Stepwise changes to a minibinder against a TlpA family protein disulfide reductase

The target was a TlpA family protein disulfide reductase from Gammaproteobacteria.

Target sequence: MYKYRTFGASCLILLSSFFLGSCQQAQDDSAFWLLNGEKRQLQDYDGGWLLINFWAEWCRPCLEEVPDLNRLHQPSGKPGLTVVAFSYEQETSEKLRSAQQRYQMEYPLVLSDPIPRVPFAMPNKLPAFYLRHPNGELFGPYFGKKALLQVKDEIKRLE

Starting binder: QRHSNGGLLTPEEERAMLAMLERPMEKLREELREAQESAANDPELIASLRRKIRYFRVWGEQYLELKAARQ

Co-folded model of the target and the binder:
């Protein structure tokens, strides 16, 4: 599986290069679909921050974070930051659209069907985030009521 | 301060994630059996329960595949 030689040729200069190639290949195989029907890969967000949010309608702290997520979602900034929200529960597109309107989510929601193909785990508690650096590095998970604060601190540290 | 780990979980987080996926799947499988045995035998309810079960199962399987690829 180390056929990352198109990237990995540079990654295999020294003994440890092959680990970097493996991480890049996992993101290259990613696919998820937004509520508007558009297909995305993680590489589509290169050059900006990607804040990956996991939420559920029964998760009150998740819903309380929506205004902060709306403020953070600025894909046209320098660098931009895009929020994408993955449902912990399998939900129909109709229910996701209804929830987006009801809770005033101003960032993209990810469809449960097709099931997202991504190189990160479903979190073990909510709210949860992963953070993807403009260079493609993936950080997290960050869990719980303080997770968004931790993410904001991480962005400042990694700038 | 969380260092980059490419989306992998610690062993404790992994155990908790797998348990958190399995418990709702067990409950959904019980609900599916009840729906299949019901005189109503509602095909939309049955299909919905199957989609929810598959959703959690695929998330678990995808993580285990990711972990295996990085070892």
């Amino acid at each position: 599986m180390y056929k990352y030689r198109t990237f990995g040729a540079s990654c295999l200069i020294l003994l440890s290069s092959f680990f970097l190639g493996s991480c890049q290949q996992a993101q290259d195989d990613s696919a998820f679909w937004l509520l508007n029907g558009e297909k995305r890969q993680l590489q589509d967000y290169d050059g900006g921050w990607l804040l990956i949010n996991f939420w559920a309608e029964w998760c009150r702290p998740c819903l309380e974070e929506v205004p902060d997520l709306n403020r953070l979602h600025q894909p046209s900034g320098k660098p931009g930051l895009t929020v994408v929200a993955f449902s912990y529960e399998q939900e129909t597109s109709e229910k996701l659209r209804s929830a987006q309107q009801r809770y005033q989510m101003e960032y993209p929601l990810v469809l449960s069907d097709p099931i997202p193909r991504v190189p990160f785990a479903m979190p073990n508690k909510l709210p949860a985030f992963y953070l993807r650096h403009p260079n493609g590095e993936l950080f997290g998970p960050y869990f719980g009521k303080k997770a968004l604060l931790q993410v904001k601190d991480e962005i400042k540290r990694l700038e | 301060q969380r260092h980059s780990n490419g989306g992998l979980l610690t062993p404790e987080e992994e155990r908790a994630m797998l348990a958190m996926l399995e418990r709702p799947m067990e409950k959904l499988r019980e609900e599916l059996r009840e729906a299949q045995e019901s005189a109503a035998n509602d095909p939309e309810l049955i299909a919905s329960l199957r989609r929810k079960i598959r959703y959690f199962r695929v998330w678990g399987e995808q993580y285990l595949e990711l972990k295996a690829a990085r070892q």

All structures were computational predictions, and every outcome came from scoring their interfaces rather than from measurement.

Step 1. Ser4→Pro, in the binder's N-terminal loop, ranked better than the starting sequence. Serine had only grazed target Glu137, whereas proline packed against both Glu137 and Phe139. A compact nonpolar side chain probably suited this partly aromatic strand surface better than a hydroxyl did. The Pro4 variant became the working design.

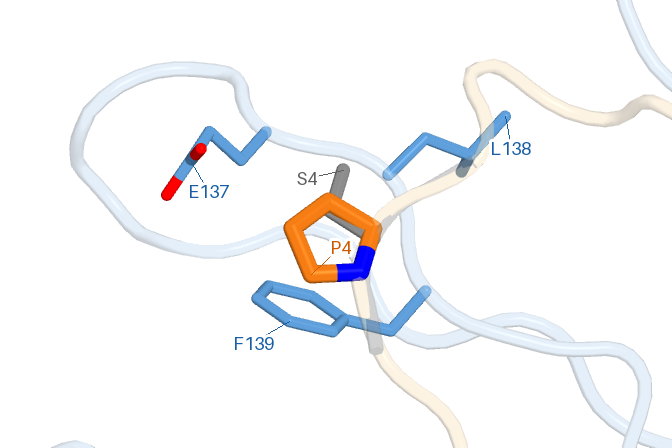
Ser4→Pro, with the old side chain in gray, the new one in orange and target Glu137, Leu138 and Phe139 in blue. Dashes in these pictures mark polar contacts in a single prediction; the text goes by what most predictions agree on, which may be fewer bonds.

Step 2. Glu13→Gly, in the first helix, lowered the predicted affinity. Glutamate had lain against target Phe143, and glycine made no steady contact. The binder shifted, gaining packing through Met17 and Met20 but losing Leu9's contacts and the hydrogen bond from Asn5 to the backbone of target Gly140. The reach of the glutamate side chain may have helped hold this region in place.

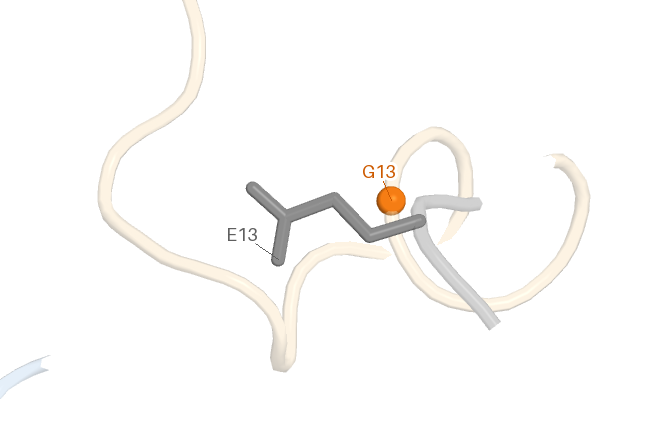
Glu13→Gly, with the old binder laid onto the new pose.

Step 3. Leu9→Gln, in the loop before the first helix, was inferior by the score. Leucine had packed on target Ala121 and Pro141, but glutamine kept neither contact, and the binder moved, separating its Glu13 from target Phe143. A flexible polar amide was probably a poor match for these nonpolar residues.

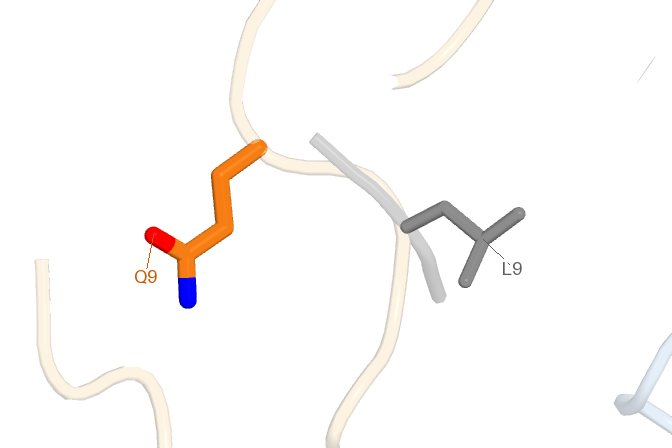
Leu9→Gln, with the previous binder superimposed on the new pose.

Step 4. Ala16→Tyr, in the first helix, left the ranking about the same and was not kept. Alanine had rested against target Asn124, whereas the much larger tyrosine found no steady partner. In the shifted pose, losses along the binder's N-terminal loop may have been offset by gains in its second helix, including a hydrogen bond from Trp59 to the backbone of target Phe120.

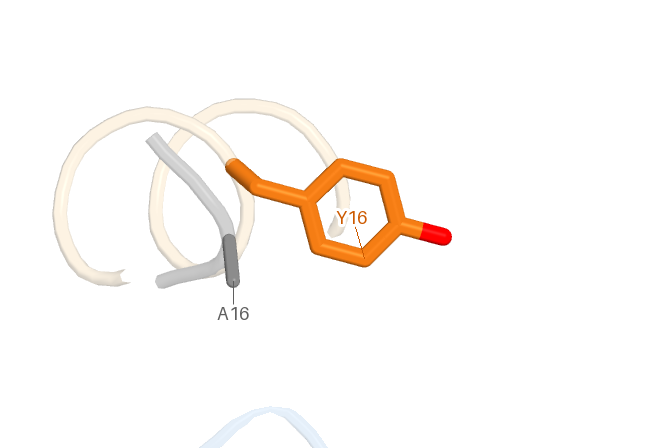
Ala16→Tyr, with the old binder overlaid on the new pose.

Step 5. Pro4→Ala made no appreciable difference to the score. Alanine packed on target Glu137 and Phe139 as proline had, and binder Lys52 gained packing against target Gln90. The earlier benefit therefore seemed to depend on a small nonpolar side chain more than on proline's ring. The working design retained Pro4.

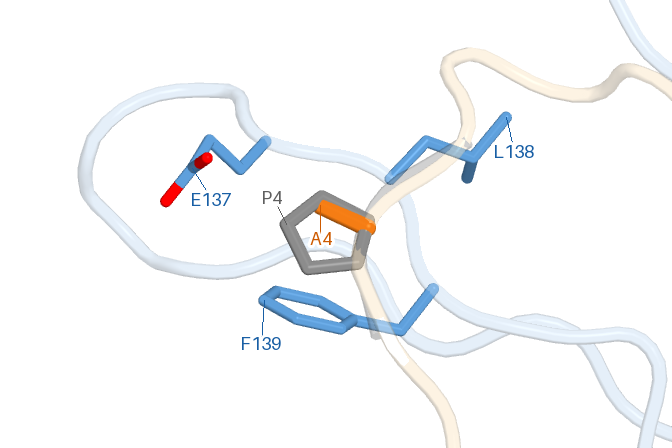
Pro4→Ala beside target Glu137, Leu138 and Phe139.

Step 6. With Ala16→Leu, the design ranked worse. Like tyrosine, leucine lost the contact with target Asn124, and the binder shifted, giving up loop contacts with target Phe139, Gly140 and Ala121 while gaining others through its second helix. The two rearrangements were similar, so the contacts did not explain why leucine fared worse.

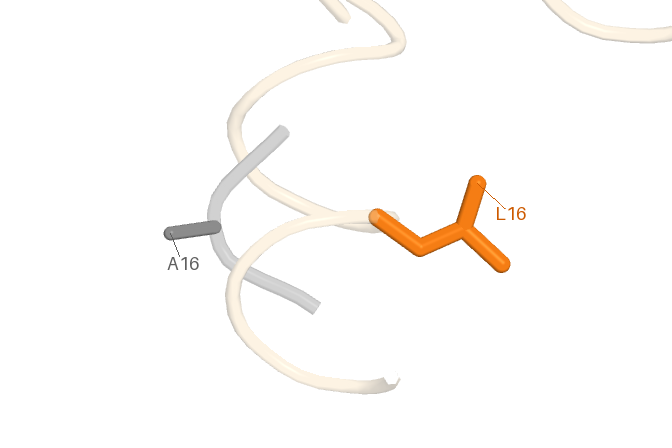
Ala16→Leu, with the old binder laid onto the new pose.

Step 7. Phe56→Asn, in the second helix, gave a lower predicted affinity. Phenylalanine had packed against target Tyr88, while asparagine merely brushed target Met122. Nearby, binder Met20 lost its backbone hydrogen bond to Tyr88, and binder Leu21 lost contact with Met122. The small polar side chain apparently could not replace the broad face of an aromatic ring.

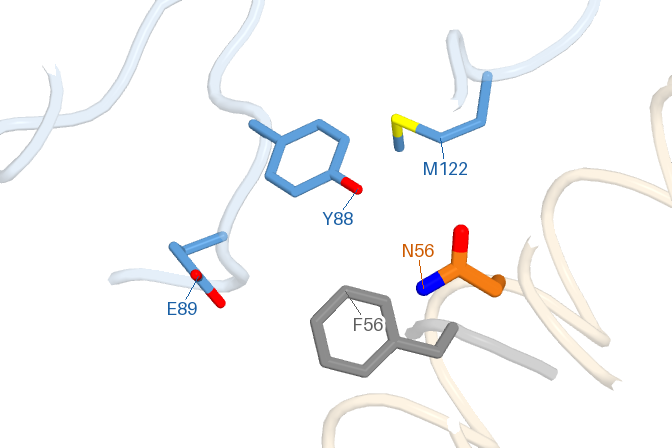
Phe56→Asn near target Tyr88, Glu89 and Met122.

Step 8. Phe56→Glu was also inferior to the working design by the score. Glutamate made only marginal contact with target Tyr88, and the binder moved, losing the contacts of Asn5 and Leu9 despite gains at Trp59 and Gln62. Repulsion from target Glu89 may have contributed, but the result with neutral asparagine pointed to lost ring packing as the shared cause.

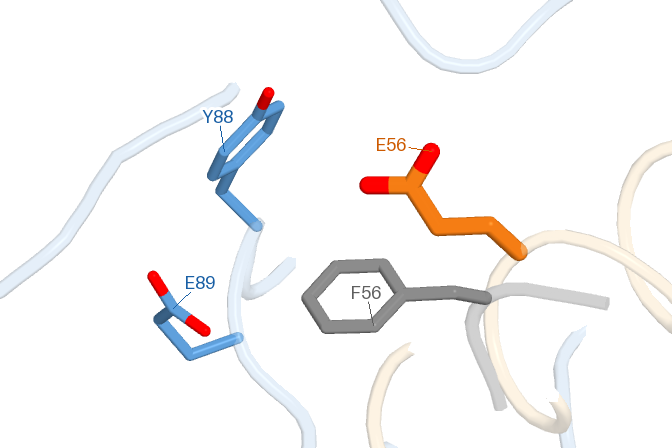
Phe56→Glu near target Tyr88 and Glu89.

Step 9. Arg54→Glu, in the second helix, ranked level with the working design and was not adopted. Arginine had packed on target Ile115, which glutamate scarcely reached. Since both the weaker contact and the reversed charge were tolerated, this position probably contributed little.

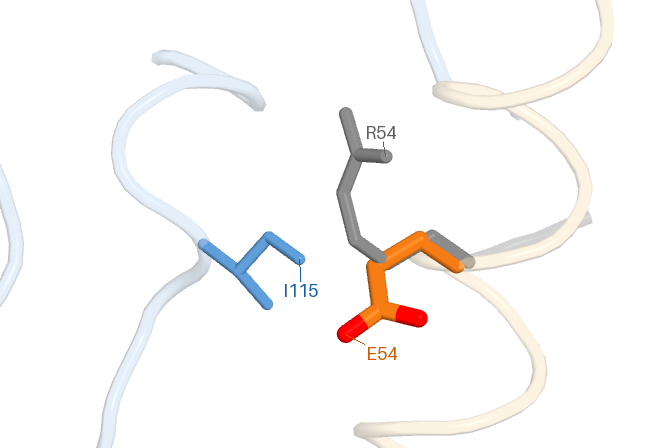
Arg54→Glu next to target Ile115.

Step 10. Predicted affinity was essentially unchanged by Leu66→Met, late in the second helix. Both side chains packed on target Pro119, suggesting that either hydrophobic residue could cover its ring. Elsewhere, binder Asn5 gained a backbone hydrogen bond with target Leu138, and binder Met17 traded target Asn124 for Ala121. Leu66 was retained.

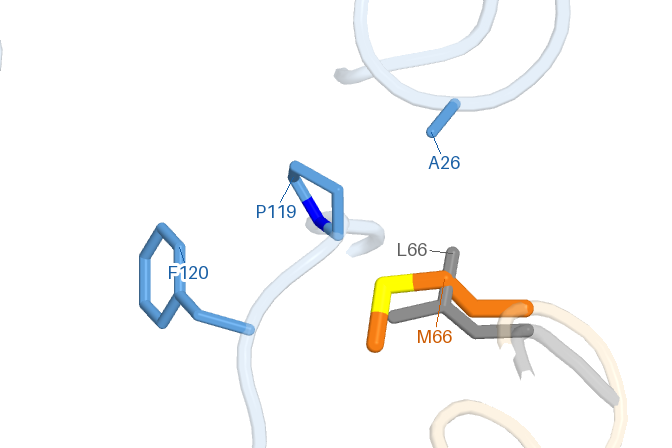
Leu66→Met with target Ala26, Pro119 and Phe120.

Step 11. Ala16→Val scored about the same as the working design, which kept alanine. Valine also lost the contact with target Asn124. As the pose shifted, the binder's loop gave up contacts at Pro4, Asn5 and Leu9, but its Gly7 formed a backbone hydrogen bond with target Gly140 and its Leu8 packed on target Leu138 and Phe139. This exchange may have balanced out.

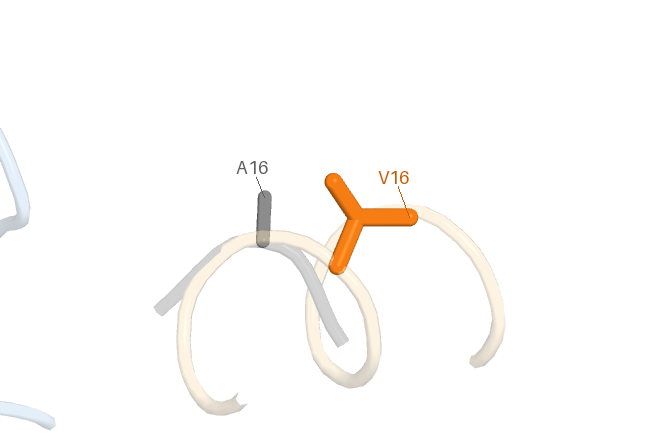
Ala16→Val, with the previous binder superimposed on the new pose.

Step 12. Glu13→Ala ranked worse. Alanine did not maintain the packing on target Phe143, and although binder Met20 reached that ring in the shifted pose, binder Asn5 and Leu9 lost contacts just as they had with glycine. Because alanine favors helices, the common problem was more likely the missing side chain than glycine's flexibility.

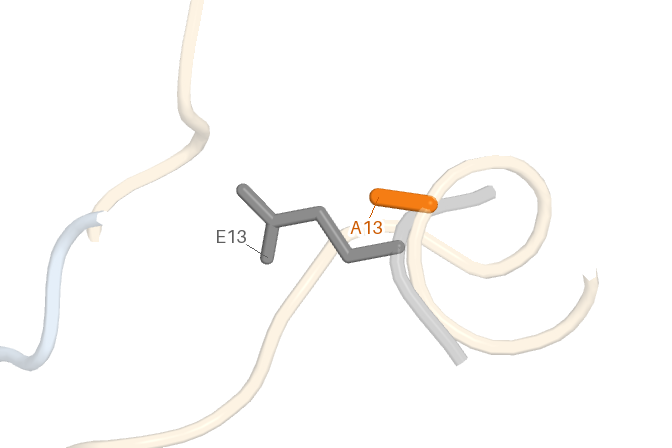
Glu13→Ala, with the old binder overlaid on the new pose.

Step 13. For Gln62→Leu, in the second helix, predicted affinity was lower. Leucine preserved the packing on target Arg117 but could not reproduce glutamine's hydrogen bond to the backbone of target Pro116. The binder also shifted, losing contacts at Asn5, Leu9 and Glu13. The exposed backbone of this target loop appeared to need a polar partner.

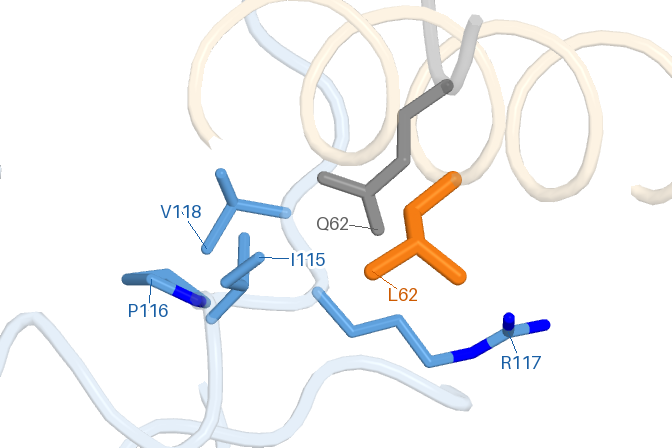
Gln62→Leu beside target Ile115, Pro116, Arg117 and Val118.

Step 14. Arg51→Ile, in the second helix, proved inferior by the score, and the binder adopted a different pose. Both arginine and isoleucine made only glancing contact with target Gln90, so the local contacts did not account for the result.

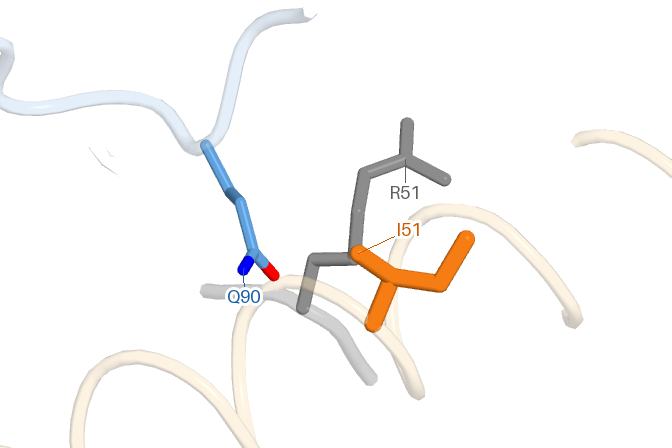
Arg51→Ile near target Gln90, with the old binder laid onto the new pose.

Step 15. Leu9→Tyr ranked neither better nor worse and was not carried forward. Unlike glutamine, tyrosine kept the packing on target Ala121 and Pro141, consistent with a need for nonpolar surface there. It added a hydrogen bond to target Tyr130, but any benefit may have been cancelled by the loss of binder Asn5's bond to target Gly140 and binder Glu13's packing on target Phe143.

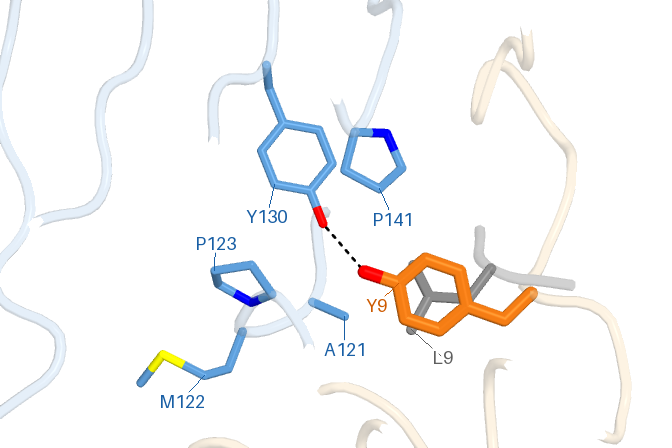
Leu9→Tyr among target Ala121, Met122, Pro123, Tyr130 and Pro141.

Step 16. Pro24→Lys, in the first helix, was superior by the score and entered the working design. Proline had hardly contacted target Tyr88, whereas lysine packed against it and formed a salt bridge with target Glu89. A long hydrocarbon chain ending in a positive charge plausibly suited these adjacent aromatic and acidic residues, and removing a proline may also have eased the helix. Binder Arg2 and Asn5 gained backbone hydrogen bonds with target Glu154 and Leu138, respectively, while binder Met17 and Met20 lost some contacts.

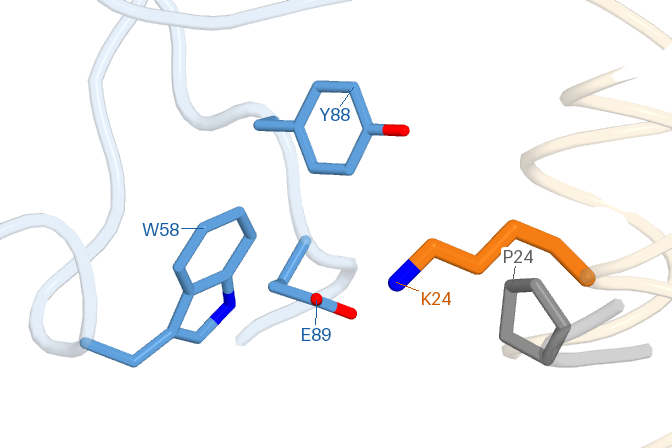
Pro24→Lys with target Trp58, Tyr88 and Glu89.

The best design overall carried Ser4→Pro and Pro24→Lys. It ranked far better than the starting binder, and its interface was predicted with confidence.

Final binder: QRHPNGGLLTPEEERAMLAMLERKMEKLREELREAQESAANDPELIASLRRKIRYFRVWGEQYLELKAARQ

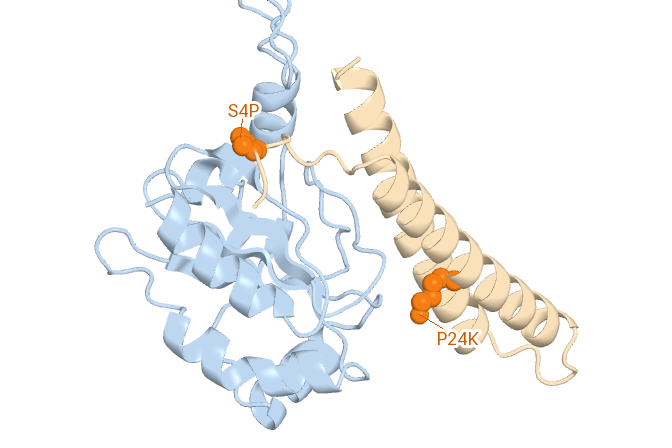
The final complex, with the target in pale blue, the binder in pale orange and the side chains that differ from the start as orange spheres.

Against this target, the predictions favored an interface built on both helices and the N-terminal loop. In the second helix, binder Trp59 lay among target Phe54, Phe86, Pro116, Val118, Ala121 and Met122, and binder Tyr55 combined broad packing with a hydrogen bond to the backbone of target Ser87. Neither was varied, so their importance was inferred from contacts alone. Around them, the models favored an aromatic ring at binder position 56 against target Tyr88 and a hydrogen-bonding side chain at 62 for the backbone of target Pro116. Leucine or methionine served at binder position 66, and position 54 tolerated either charge.

In the loop and first helix, the predictions favored a small nonpolar residue at binder position 4 against target Glu137 and Phe139, and leucine or tyrosine at 9 against target Ala121 and Pro141. They also favored a side chain at 13 long enough to reach target Phe143, and lysine at 24 for target Tyr88 and Glu89. Enlarging binder Ala16 brought no gain. The changes to avoid, by these predictions, were glutamine at binder position 9, glycine or alanine at 13, leucine at 16 or 62, isoleucine at 51, and asparagine or glutamate at 56.